Client: The target is an RNase A-like domain-containing protein from an unclassified Streptomyces.

Target sequence: MPGFGPQVSIAGGGSASLDDLGLHIKGDGEPNAWPRSKRKGAQRPKYRGDLAGDEGQKGAHTIERHVEKTDRDLRGRLRSDKKISGSSSFINEQSVQDLTDRAIIQKQHDVRRWLENTSSGQKVIKVDFGDEVTGRSISREDFIRGTGPHDVHQVQLVLRRDPDIPSGFRIHTSYPVA

Starting minibinder: DDALLEFRMEAHPENAPLIKRQVPIFDALGLSDDEAEQEFMQIVYDQAEGEEDADPERVQGLAETAILYRRYLRRLRA

Modelled complex:
Amino acid sequence: MPGFGPQVSIAGGGSASLDDLGLHIKGDGEPNAWPRSKRKGAQRPKYRGDLAGDEGQKGAHTIERHVEKTDRDLRGRLRSDKKISGSSSFINEQSVQDLTDRAIIQKQHDVRRWLENTSSGQKVIKVDFGDEVTGRSISREDFIRGTGPHDVHQVQLVLRRDPDIPSGFRIHTSYPVA
Amino acid sequence: DDALLEFRMEAHPENAPLIKRQVPIFDALGLSDDEAEQEFMQIVYDQAEGEEDADPERVQGLAETAILYRRYLRRLRA
């Protein structure tokens, strides 16, 4: 059964063509996670994450706040800001980029819908990595009781719309969450 | 825990009306606590005036406060 032809020609029903989603199989097997631009003459944007290059630009702070933080660093944040519910850290810089990229790819359809179907400047997404430890966290409750940190298994990202970036967005922050 | 809810509400005193408005809507939509938390964070981000107005960890703290309030209301109905 050809999986593409008849569904491509039928409107409605929640079906989307691989071309509309920007997903296709290249000869080298690399997926294109982003939809084809509908703007006439535009090239198809690709997501290319670079948290280290983004750091400090337009307020991006993943690395400063969430990479290789000690227990003392995590508790210090909770002590100084009663509005936060927890403080967390990825293990190292290699893992933060890998996990962030995987989270974006897993949620690519939600990200595309946000970019194309809304005018909102920011989008929050959260990805559950199952049994994989994404980092460690000290909750407000942990801080009060003097317990933690504990391993966590999810990553939350805050994306900001940015027309100057080929993908149409930048990663404002990425952090592990419970 | 009602003491934790009180601490968290006092950390975000200006947001009590938003929490009280949105929590019943989440119930009507049948959202899980995780879905409601994510939707609340998104609502806060959508209402932010500029890109700099919403500190992500503070928005997380506010959203978790909304979930504590939702759980409190469910305990009152039990």

Consultant: Every structure here, and every gain, loss or tie in binding, is a computational estimate rather than a measurement.

Client: The first mutant is Met41 to Gln, in the binder's third helix. The methionine rests against the target's Val124 and Gln156. Is the mutant predicted to bind more strongly?

Consultant: Yes, it is, and it becomes the incumbent. Gln41 keeps the Val124 contact and hydrogen-bonds to Gln156. An amide probably suits this partly polar strand surface because it offers similar reach plus a polar partner. The binder's Glu37 also gains a salt bridge to target Lys126, and its Glu57 and Gln60 settle against target Tyr175.

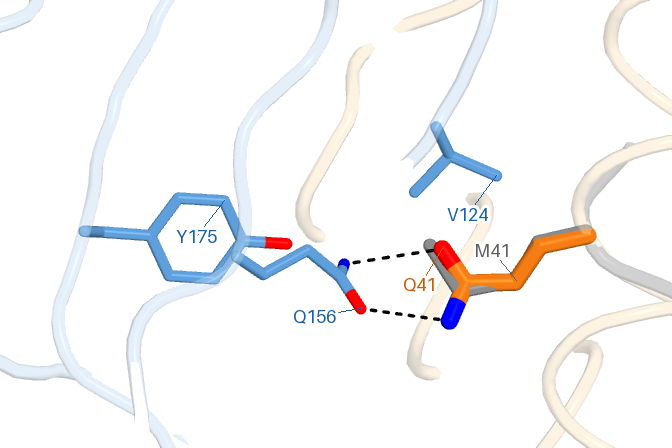
Met41 to Gln, with the old side chain in gray, the new one in orange, and target Val124, Gln156 and Tyr175 in blue. These views use one predicted model apiece and draw its polar contacts as dashes; the text counts only contacts that most of the models share.

Client: Take Gln60 to His, in the fourth helix. The glutamine hydrogen-bonds to target Gln156 and Tyr175. Is this mutant expected to bind worse than the incumbent?

Consultant: No, they're predicted to be comparable, so Gln60 stays. Histidine preserves the hydrogen bonds to both partners and leans on target Gln156 and Val177. Its ring nitrogens can apparently do the amide's job.

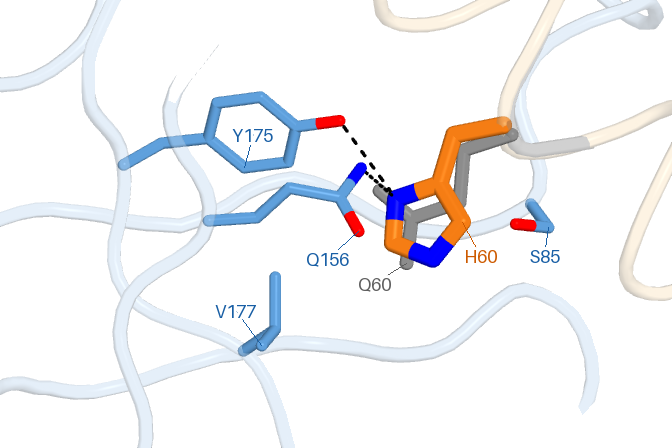
Gln60 to His, beside target Ser85, Gln156, Tyr175 and Val177.

Client: Binder Arg58 lies against target Asp81 and Lys83, forming a salt bridge with the aspartate. Is Arg58 to Asp likely to strengthen binding?

Consultant: No, it's probably neutral, and the incumbent stands. Asp58 still touches Lys83 but puts a negative charge near Asp81, and the binder's Glu14 loses its bridge to Lys83. The contacts don't explain why this costs so little, though a loop carrying both charges may accommodate either sign.

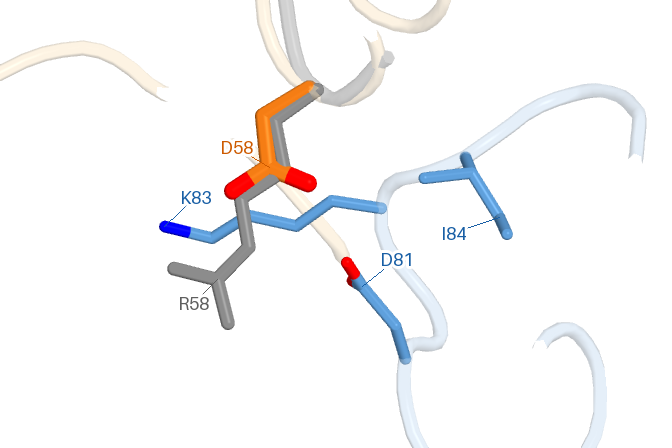
Arg58 to Asp, beside target Asp81, Lys83 and Ile84.

Client: Its neighbor Glu57 forms salt bridges with target Arg65 and Arg77 and nestles against His66, Ile84 and Tyr175. Is the Glu57 to Ile mutant predicted to bind more tightly?

Consultant: No, the prediction is weaker binding, so we keep the glutamate. Isoleucine still reaches His66, Ile84 and Tyr175, but the salt bridges vanish. I infer that filling this site isn't enough, and that the arginines favor a negative charge between them.

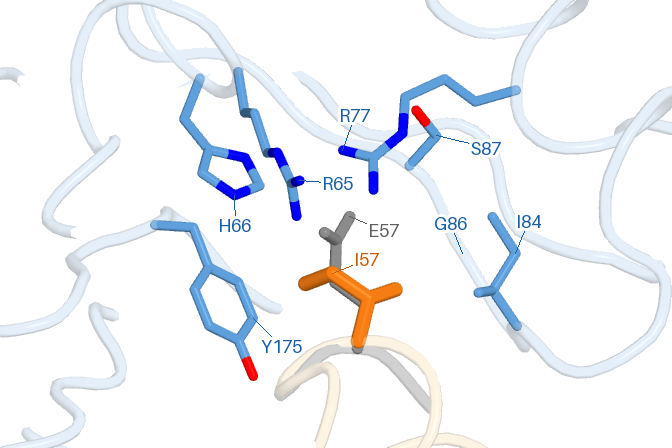
Glu57 to Ile, among target Arg65, His66, Arg77, Ile84 and Tyr175.

Client: Back in the third helix, Glu37 pairs with target Lys126. Does Glu37 to Trp come out worse than the incumbent in the predictions?

Consultant: Yes, worse, and the swap is dropped. Tryptophan lies against Lys126, while the binder's Asp34 picks up a salt bridge to that lysine. Since Lys126 still has an acidic partner, the trouble may be a bulky, mostly nonpolar ring in a polar spot.

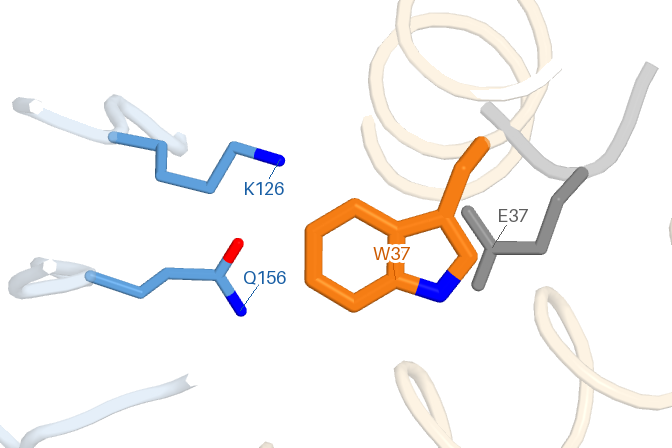
Glu37 to Trp, near target Lys126 and Gln156.

Client: Glu35, in the same helix, has no consistent contact with the target. Is Glu35 to Met likely to improve binding?

Consultant: No, it's probably neutral, so Glu35 remains. Methionine only grazes Val8, near the target's N-terminus. So glancing a touch presumably buries too little nonpolar surface to matter.

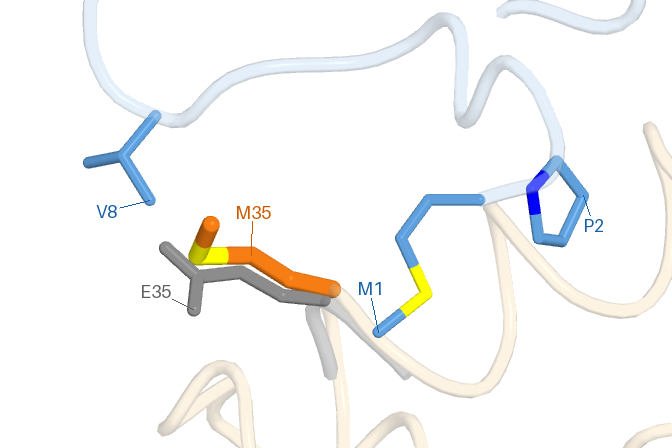
Glu35 to Met, with target Met1, Pro2 and Val8.

Client: Leu31 sits in a binder loop, also without a lasting target contact. Is stronger binding predicted for Leu31 to Met?

Consultant: No, it appears comparable, and the incumbent is unchanged. Methionine finds no stable partner either. Exchanging similar hydrophobic side chains outside the interface likely leaves the target facing the same surface.

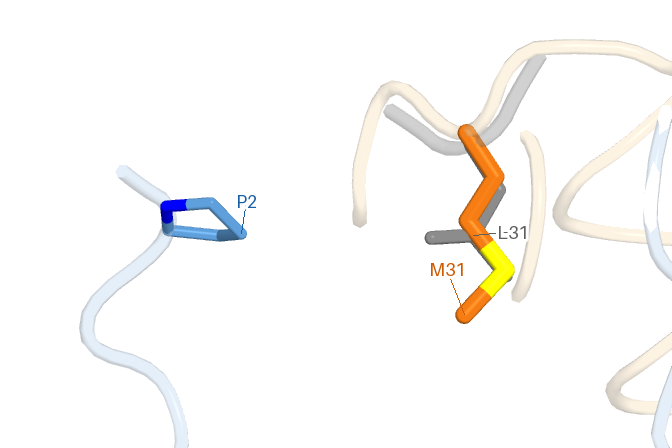
Leu31 to Met, with target Pro2.

Client: Asp46, in the third helix, hydrogen-bonds to Ser120 in a target loop. Is Asp46 to Arg expected to bind worse than the incumbent?

Consultant: No, they're modelled as about equal, and Asp46 stays. Arginine makes no persistent contact, while the binder's Glu49 gains a hydrogen bond to the backbone of target Gly121. The Ser120 bond looks dispensable, perhaps because water can satisfy the serine just as well.

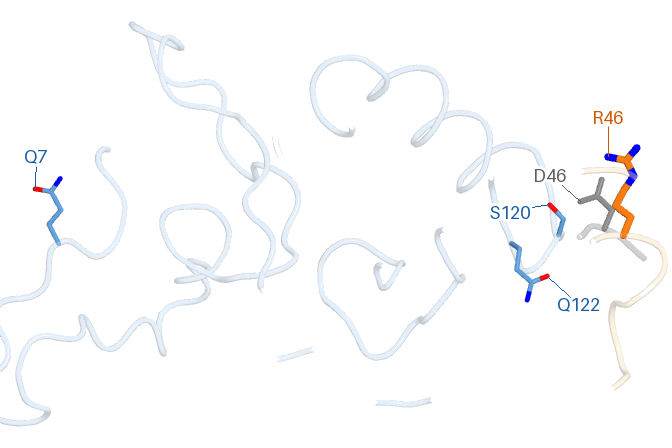
Asp46 to Arg, near target Gln7, Ser120 and Gln122.

Client: Leu76, near the binder's C-terminus, doesn't engage the target. Is Leu76 to Arg likely to strengthen binding?

Consultant: No, it probably makes no difference, and we leave it out. Arginine doesn't reach the target either, so its charge is presumably too distant to count.

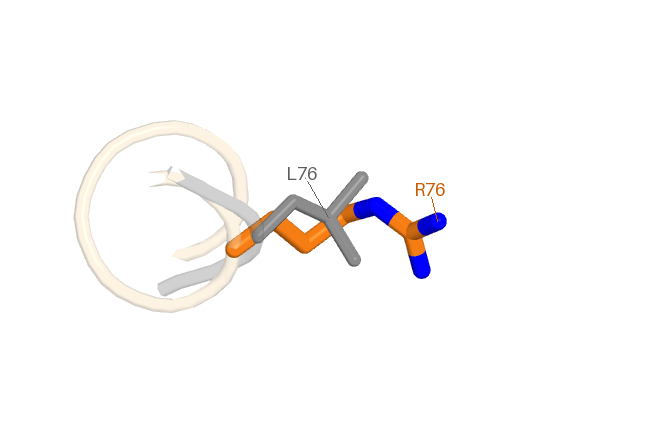
Leu76 to Arg, with no target residue close enough to be drawn.

Client: Return to Asp46 and its hydrogen bond with target Ser120. Is the Asp46 to Val mutant predicted to bind more strongly?

Consultant: No, it appears comparable, so the incumbent holds. Valine just brushes Ser120 and has no side-chain group for hydrogen bonding. With acidic, basic and nonpolar residues all faring alike, this position seems to contribute little.

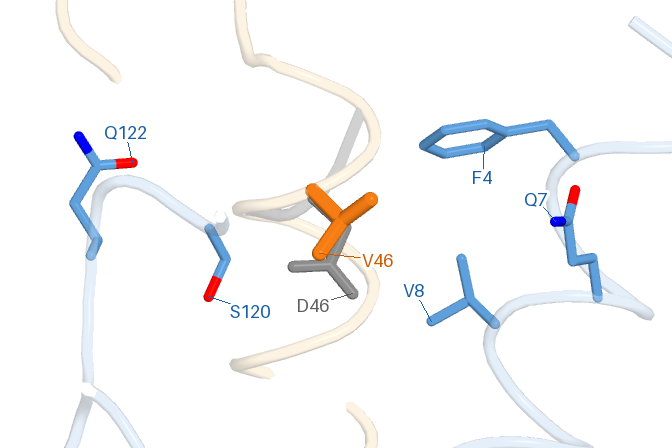
Asp46 to Val, with target Phe4, Gln7, Val8, Ser120 and Gln122.

Client: In the first helix, Arg8 rests on target Ser85. Is Arg8 to Met computed to bind worse than the incumbent?

Consultant: No, it's predicted to bind better, and it becomes the new incumbent, carrying Gln41 along. Methionine keeps the Ser85 contact. The binder's Leu4 now meets target Arg140, and Ala11 makes a backbone hydrogen bond to target Lys83. With Lys82, Lys83 and Arg140 nearby on the target, removing a positive charge plausibly eases repulsion and lets the helix settle.

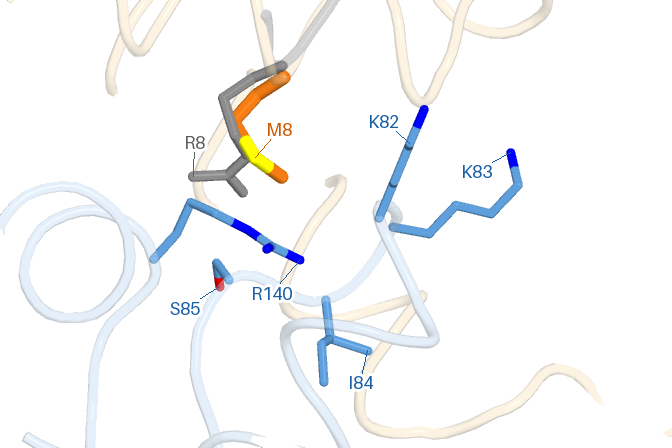
Arg8 to Met, beside target Lys82, Lys83, Ile84, Ser85 and Arg140.

Client: Starting from that methionine against target Ser85, is Met8 to Gln likely to strengthen binding?

Consultant: No, it's probably neutral, so Met8 is retained. Glutamine only skims Ser85 and Arg140, yet keeps pace. That suggests shedding arginine's charge matters more than any particular fit of methionine.

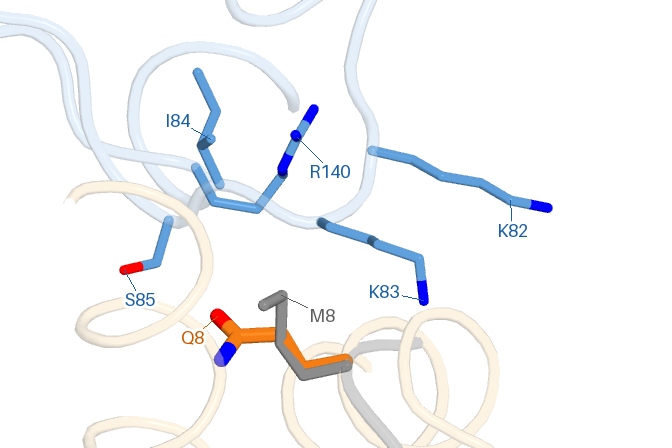
Met8 to Gln, beside target Lys82, Lys83, Ile84, Ser85 and Arg140.

Client: Glu64, in the fourth helix, also touches target Ser85 and hydrogen-bonds to it. Is the Glu64 to Tyr mutant predicted to bind more strongly?

Consultant: No, it looks much the same, and Glu64 stays. Tyrosine lies against Ser85 without the hydrogen bond. Elsewhere, binder Glu57 gains a hydrogen bond to target His66, while binder Gln60 loses its bond to target Gln156. These small changes may cancel out.

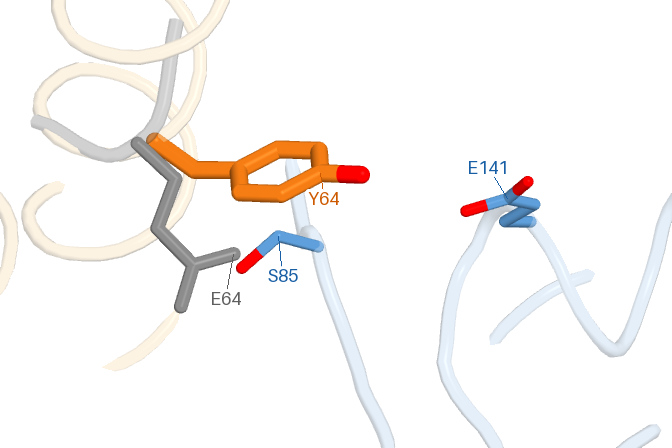
Glu64 to Tyr, near target Ser85 and Glu141.

Client: Consider Arg58 again, bridging to target Asp81 and touching Lys83. Is Arg58 to Tyr expected to be worse than the incumbent?

Consultant: Yes, it's predicted to bind more weakly, so arginine stays. Tyrosine touches only Lys83, and the backbone hydrogen bond between binder Ala11 and that lysine disappears. The lost salt bridge can hardly be the whole reason, since aspartate gives it up too without a penalty. The rigid ring may instead disturb how this target loop sits against the binder.

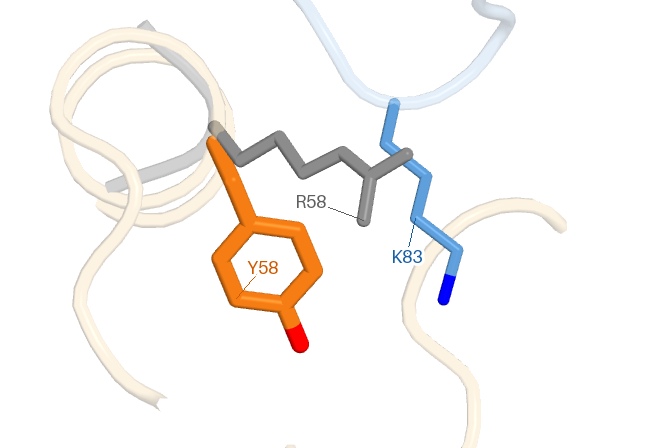
Arg58 to Tyr beside target Lys83, with the old binder laid onto the new pose.

Client: And Glu37, with its salt bridge to target Lys126: is Glu37 to Gln likely to strengthen binding?

Consultant: No, it's probably neutral, and we keep Glu37. Glutamine makes only faint contact with Lys126 and Gln156. The charge therefore seems optional, which supports the idea that tryptophan's problem is its bulk or nonpolar character.

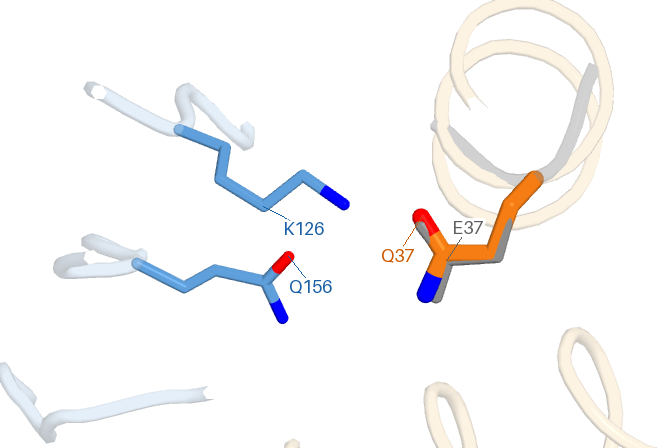
Glu37 to Gln, near target Lys126 and Gln156.

Client: Which design comes out best overall?

Consultant: The one carrying Met41 to Gln and Arg8 to Met. It is predicted to bind far better than the starting design, with a confidently modelled interface.

Final sequence: DDALLEFMMEAHPENAPLIKRQVPIFDALGLSDDEAEQEFQQIVYDQAEGEEDADPERVQGLAETAILYRRYLRRLRA

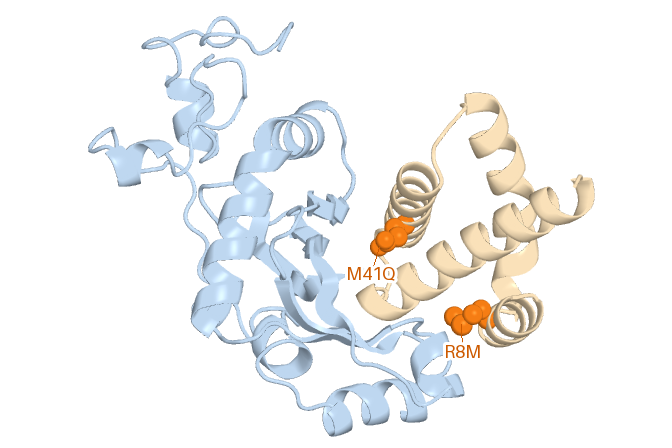
The final complex, with the target in pale blue, the binder in pale orange, and the side chains that differ from the start as orange spheres.

Client: So what does this target want from a binder?

Consultant: The predictions favor an acid at binder position 57, between target Arg65 and Arg77. They also favor hydrogen-bonding side chains facing the target's strands: glutamine at 41 for Gln156, and glutamine or histidine at 60 for Gln156 and Tyr175. Position 8, near the target's basic residues, does best uncharged, as methionine or glutamine.

Other binder residues support the modelled interface, though no swap tests them. Gln42 hydrogen-bonds to the backbone of target Gln122 and Val124, Tyr45 and Pro56 cover target Val158, Asp55 pairs with target Arg65, and Phe7, Ala11 and His12 hold the loop containing target Lys82 and Lys83.

Binder positions 31, 35, 46, 64 and 76 tolerate the swaps tried, with no predicted gain. Position 37 accepts glutamate or glutamine, and 58 accepts arginine or aspartate. The predictions argue against large aromatic rings at those two positions, a positive charge at 8, and trading the acid at 57 for a hydrophobic side chain.